Designing a minibinder against an actinomycete RidA

Our target was the enamine deaminase RidA from Actinomycetes: MSTGVRLVRNHELSQTVQYAYASVADVPVRAIWAAGACPLDAEGKTVAVGDIAGQTHRTMQNLVAALESAGASLTDVTKTTVYVASSHQSDLVEAWEVYREYMGAHDVPSTLLGVAALGYDDQLVEVEAVAVITGENTGPASS

We started from this 93-residue minibinder: SLPYSLKEVIEIVKKSFKEQPPFAKMLIRIFERLYRLLEKKEKSKGKEREKYKSHIRMLAEIMKKHLRDLAAEHPEYKKDVERLIKIIKELTQ

The two are predicted to dock like this:
Amino acid sequence: MSTGVRLVRNHELSQTVQYAYASVADVPVRAIWAAGACPLDAEGKTVAVGDIAGQTHRTMQNLVAALESAGASLTDVTKTTVYVASSHQSDLVEAWEVYREYMGAHDVPSTLLGVAALGYDDQLVEVEAVAVITGENTGPASS
Amino acid sequence: SLPYSLKEVIEIVKKSFKEQPPFAKMLIRIFERLYRLLEKKEKSKGKEREKYKSHIRMLAEIMKKHLRDLAAEHPEYKKDVERLIKIIKELTQ
């Protein structure tokens, strides 16, 4: 977790949830808005067709790769939204379990939604993230 | 038959990471899912069994990464991390 970013808890709210209620950056940040990661291979084809958990694995792997391209990792994430193309809570829970496994103990604010459809053929899962980096972390040419 | 029961693994995690409660809780949750997947694999065949094998393999890599990250930040856990990585390998081949 980036220094200067704090997770907000509130004892007046449920203590059973698996996420913080807010993330707050108290210092200047470089902010990263990652596009919703999708479970696509290099040719743009949905993988693990019909397999919620398999698609969530690939989605999270693609999110990690996208964040790395922007100079960040999952520990820099401050907010996520998990979309699942299903009306069944068991499918939402299945995607959520895999998502949380990638996040580990990093329990950022998150939203989990069932939706009627996602944008690619056979797509069942999409994960959208916001990340922040505190302090300069730009590589050798920056400062 | 598995070389460790879920109960045995939970006790190892609790003892090993007593002073890291959020990490211990997270790792126990992931082991619980691993054991459900191992059971589903044993009850399945064909394409369905191959699906669960793939899920198990990917979950094992996630677990090992979290363990290695903990040891990198907290070197005092190196031996405990090595033990749990070995257990994960034995459970998942």

Every structure here came from a model, and every effect on binding was computed rather than measured.

The site was largely helical and acidic. From the binder's second helix, Met26 lay against target Gly104 and Ile30 against Glu101, while Arg33 formed salt bridges with Glu97 and Glu101, and Arg36 with Glu97. From its third helix, His55 hydrogen-bonded to target Asp51, Met58 met His57, Leu59 and Ile62 rested on Glu101, and His66 bonded to that glutamate's backbone.

1. As a result of I30A, M58L and D69N, much predicted affinity was lost relative to the start. Binder Leu58 kept methionine's contact with target His57, and position 69 stayed off the interface. Ala30 no longer reached target Glu101, the likeliest cause.

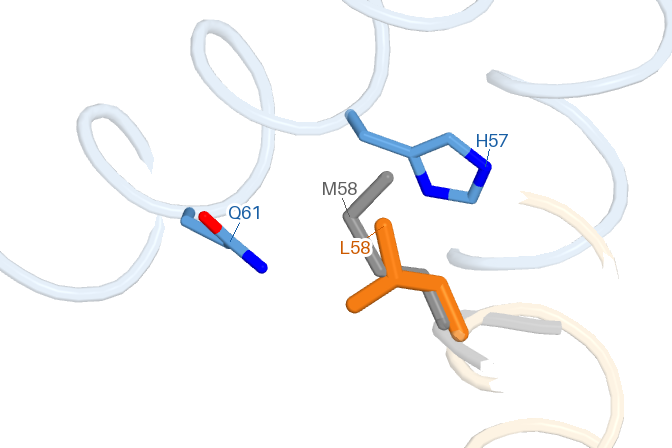
M58L beside target His57 and Gln61, with the old side chain gray, the new one orange and target residues blue. The close-ups each come from a single predicted structure, whose polar contacts are dashed; the discussion ignores those that don't recur across predictions.

2. The R33M, I62V mutant was expected to bind about as avidly as the current lead, still the starting design. Binder Met33 traded arginine's salt bridges for packing against target Glu101 and Tyr102, and Val62 moved to target Arg58 and Gln61. New contacts in this shifted pose may have offset the losses.

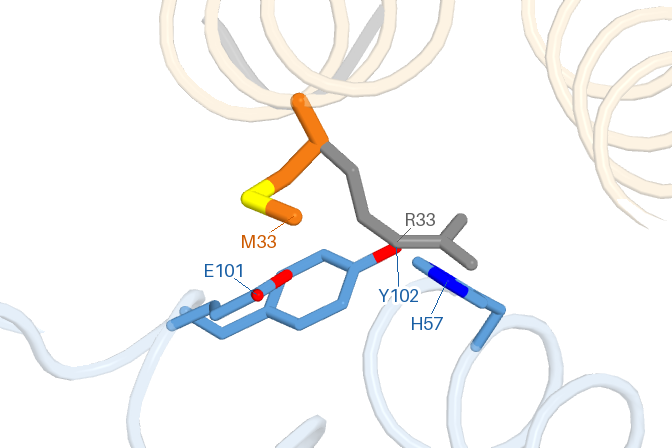
R33M near target His57, Glu101 and Tyr102, with the old binder laid onto the new pose.

3. The modelled interaction with the K15E, M58L candidate was essentially unaffected. Binder position 15 stayed clear of the target, and Leu58 again leaned on target His57, suggesting that either hydrophobic side chain served there.

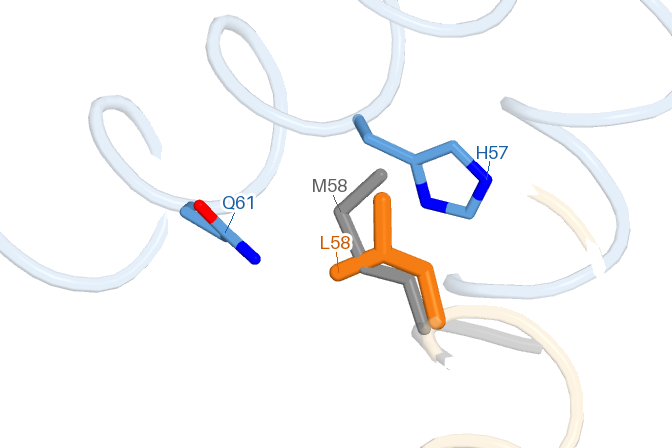
M58L with target His57 and Gln61.

4. After R33H and H55T, the binder showed a large loss in predicted affinity. The old residues had bonded to target Glu97, Glu101 and Asp51. Shorter replacements might not have reached those carboxylates, but the candidate could not be placed reliably.

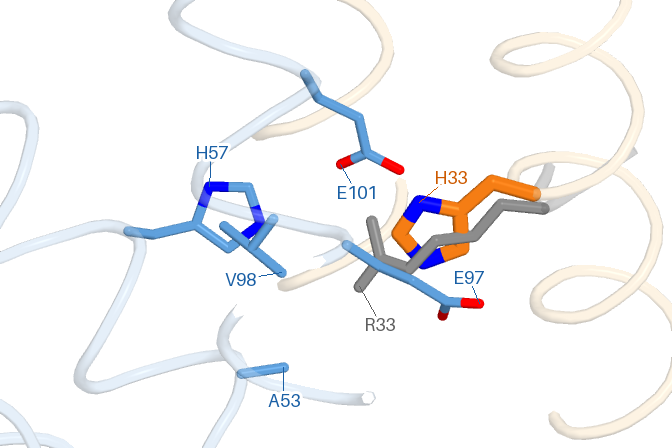
R33H laid onto the earlier pose, near target Glu97, Val98 and Glu101.

5. With R29V and I30T, computed affinity fell steeply. Binder Val29 removed a positive charge near target Arg100, but Thr30 only grazed target Glu101, and binder Arg33 lost its bridge to that residue. Poorer packing plausibly outweighed any relief from repulsion.

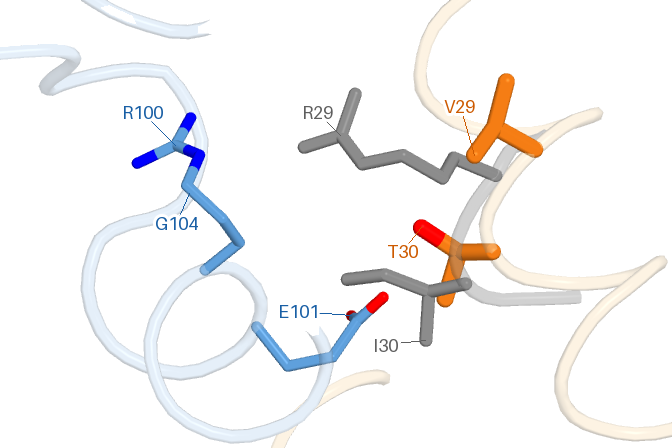
I30T and R29V with target Arg100, Glu101 and Gly104.

6. The P22K, I30L, I62V mutant was predicted to bind more avidly, and became the current lead. Binder Leu30 and Val62 kept their predecessors' contacts around target Glu101 and Tyr102. Binder Pro22 had brushed target Ala105, whereas Lys22 approached the similarly charged Arg9. These contacts did not explain the gain.

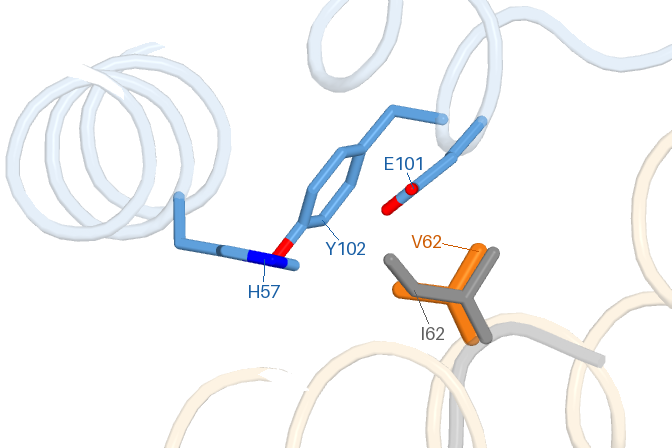
I62V with target His57, Glu101 and Tyr102.

7. The predicted interaction with the M26L, R29Y, L59Y, H66N candidate suffered badly, and no dependable pose emerged. In the lead, binder Met26 covered target Gly104 and Ala105, while Leu59 and His66 held target Glu101. Crowding by Tyr59 or a lost backbone bond was possible, but neither was isolated.

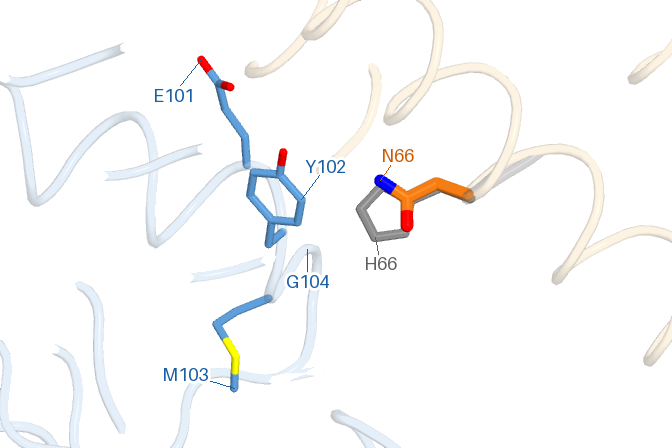
H66N laid onto the earlier pose, beside target Glu101 through Gly104.

8. After K22L, L30Y, M58Y and H66K, predicted affinity was roughly level with the current lead, which we kept. The binder sat differently: Tyr30 left target Glu101 to hydrogen-bond with Asp51 and Glu94, Tyr58 left His57 for Asp51, and Lys66 paired with Glu94. These polar side chains apparently compensated by finding other carboxylates.

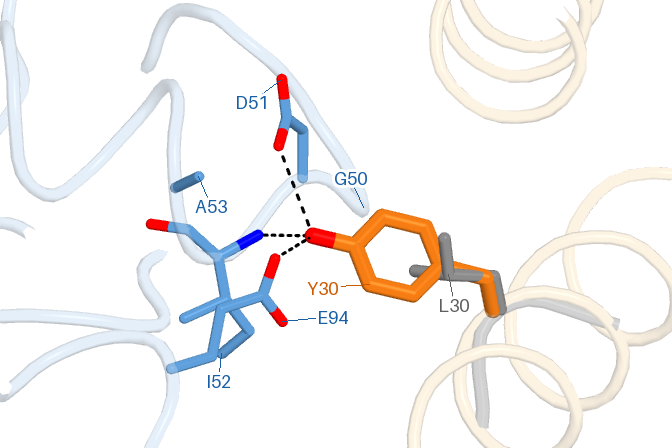
L30Y near target Asp51, Ile52 and Glu94, with the old binder laid onto the new pose.

9. As a result of Q20E, L30T and E32K, predicted affinity dropped sharply. The pose was uncertain, but of the replaced binder residues only Leu30 had steadily touched the target, at Glu101. As in candidate 5, small, polar threonine was the natural suspect.

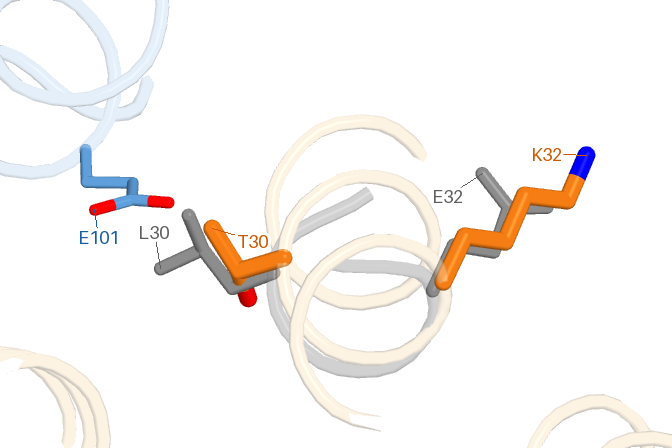
L30T and E32K with target Glu101.

10. The M26V, R33E, H66Q mutant was expected to bind far less avidly than the current lead. Binder Arg33 had paired with target Glu97 and Glu101, which would probably repel a glutamate. Without a trustworthy pose, lost packing from Met26 or lost backbone bonding from His66 also remained possible.

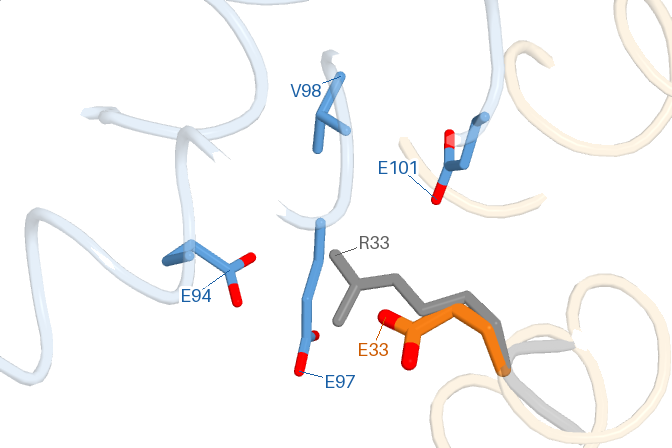
R33E laid onto the earlier pose, near target Glu94, Glu97 and Glu101.

11. The computed interaction with the M26L, R33S, L59T candidate suffered. Binder Leu26 kept target Gly104 but lost Ala105, and Ser33 gave up the salt bridges. Binder Thr59 replaced packing with a hydrogen bond to target Glu101, apparently too little to compensate.

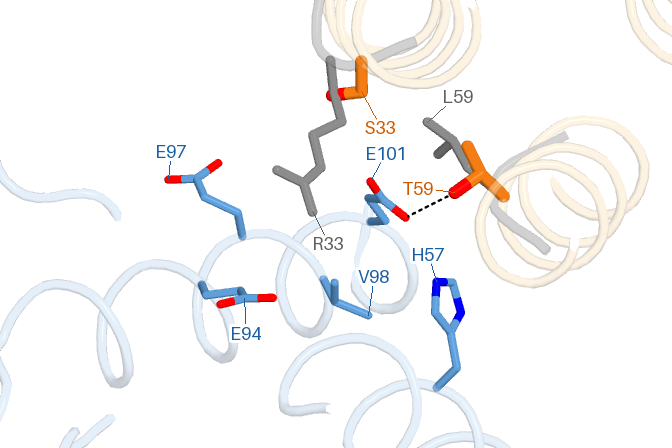
R33S and L59T with target His57, Glu97 and Glu101.

12. After Q20E, K22P and L70F, the binder showed near parity in predicted affinity, and the lead stood. Binder positions 20 and 70 lay off the interface. Restoring Pro22 removed the charge near target Arg9, without evident benefit.

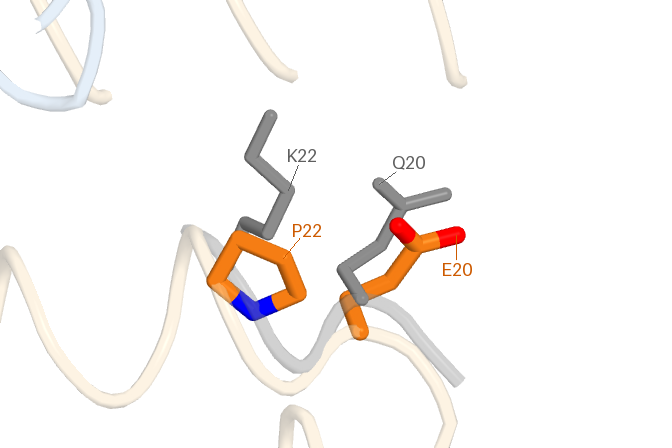
K22P and Q20E, with no target residue close enough to draw.

13. With L59S and E61P, predicted affinity was gained, and both substitutions were carried forward. Where binder Leu59 had simply rested against target Glu101, Ser59 hydrogen-bonded to both His57 and Glu101. Binder His66 also gained a bond to the backbone of target Tyr102. The hydroxyl seemed to suit these polar neighbors, although Pro61, itself off the interface, may have helped by reshaping the helix.

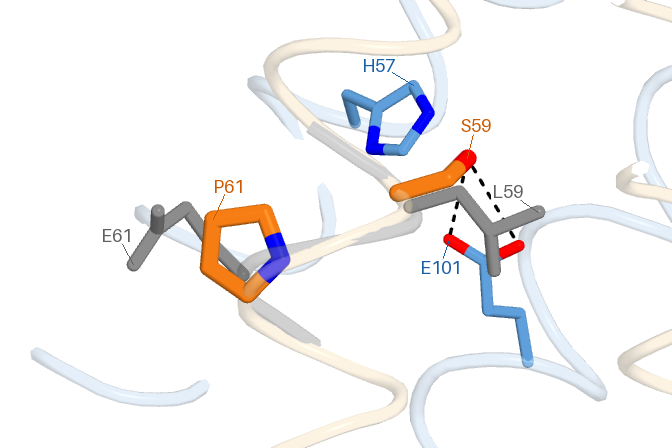
L59S and E61P with target His57 and Glu101.

14. The S59A, V62I mutant was predicted to bind less avidly than this new lead. Binder Ile62 kept valine's packing partners, but Ala59 could not hydrogen-bond to target His57 or Glu101. That supported a role for the serine hydroxyl.

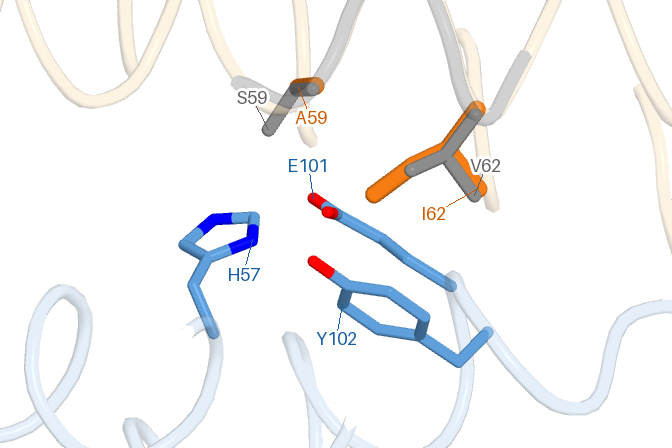
V62I and S59A with target His57, Glu101 and Tyr102.

15. The modelled interaction with the R36Y, H55N, M58Y candidate weakened. Binder Tyr36 lost the salt bridge to target Glu97, and Asn55 bonded to target His57 instead of Asp51, while Tyr58 still lay against His57. Releasing those acidic partners was the probable cost.

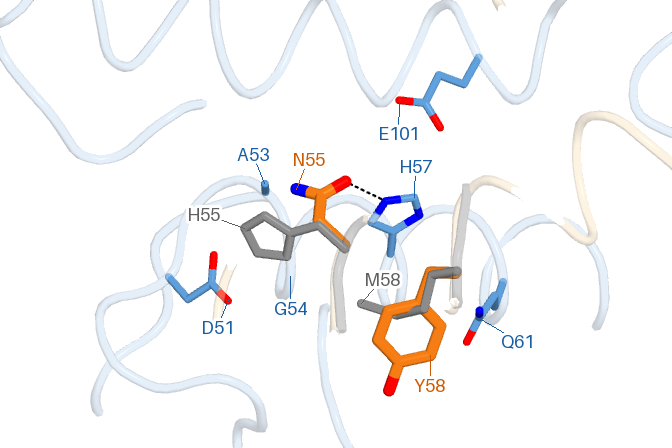
H55N and M58Y with target Asp51, Ala53 and His57.

16. After L37I, E39D, M58L and L70F, the binder showed a gain in predicted affinity and took the lead. Binder Leu58 met target His57 as methionine had, and the other substituted residues made no lasting target contact, so the contacts left this gain unexplained.

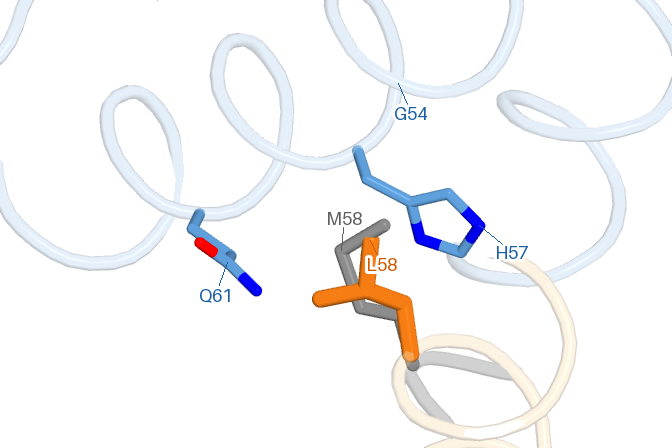
M58L with target Gly54, His57 and Gln61.

Candidate 16 was the best overall, with a confidently modelled interface and far better predicted binding than the start. It carried P22K, I30L, L37I, E39D, M58L, L59S, E61P, I62V and L70F: SLPYSLKEVIEIVKKSFKEQPKFAKMLIRLFERLYRILDKKEKSKGKEREKYKSHIRLSAPVMKKHLRDFAAEHPEYKKDVERLIKIIKELTQ

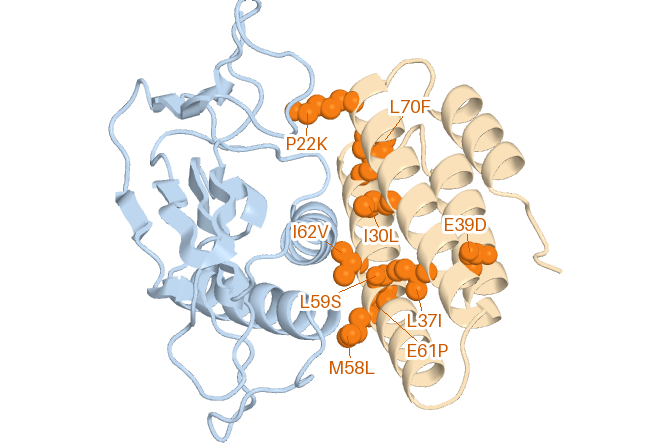
The final complex, with the target pale blue, the binder pale orange and side chains changed from the start as orange spheres.

So what did this target want? Substitutions always came in groups, so the answers are inferences. The predictions favored surrounding target Glu101 with a sizeable aliphatic residue at binder position 30, valine or isoleucine at 62, and serine at 59, which also reached target His57. They favored binder Arg33 and Arg36 against the Glu97 and Glu101 patch, His55 against Asp51, and His66 against the backbone of Glu101 and Tyr102. Binder Met26 over target Gly104 and Ala105, and leucine or methionine at 58 against His57, completed the packing.

The predictions disfavored candidates with alanine or threonine at binder position 30, histidine, serine or glutamate at 33, or an amide at 55 or 66. Candidates with Met33, or with Tyr30 and Lys66, held level in altered poses but brought no predicted gain.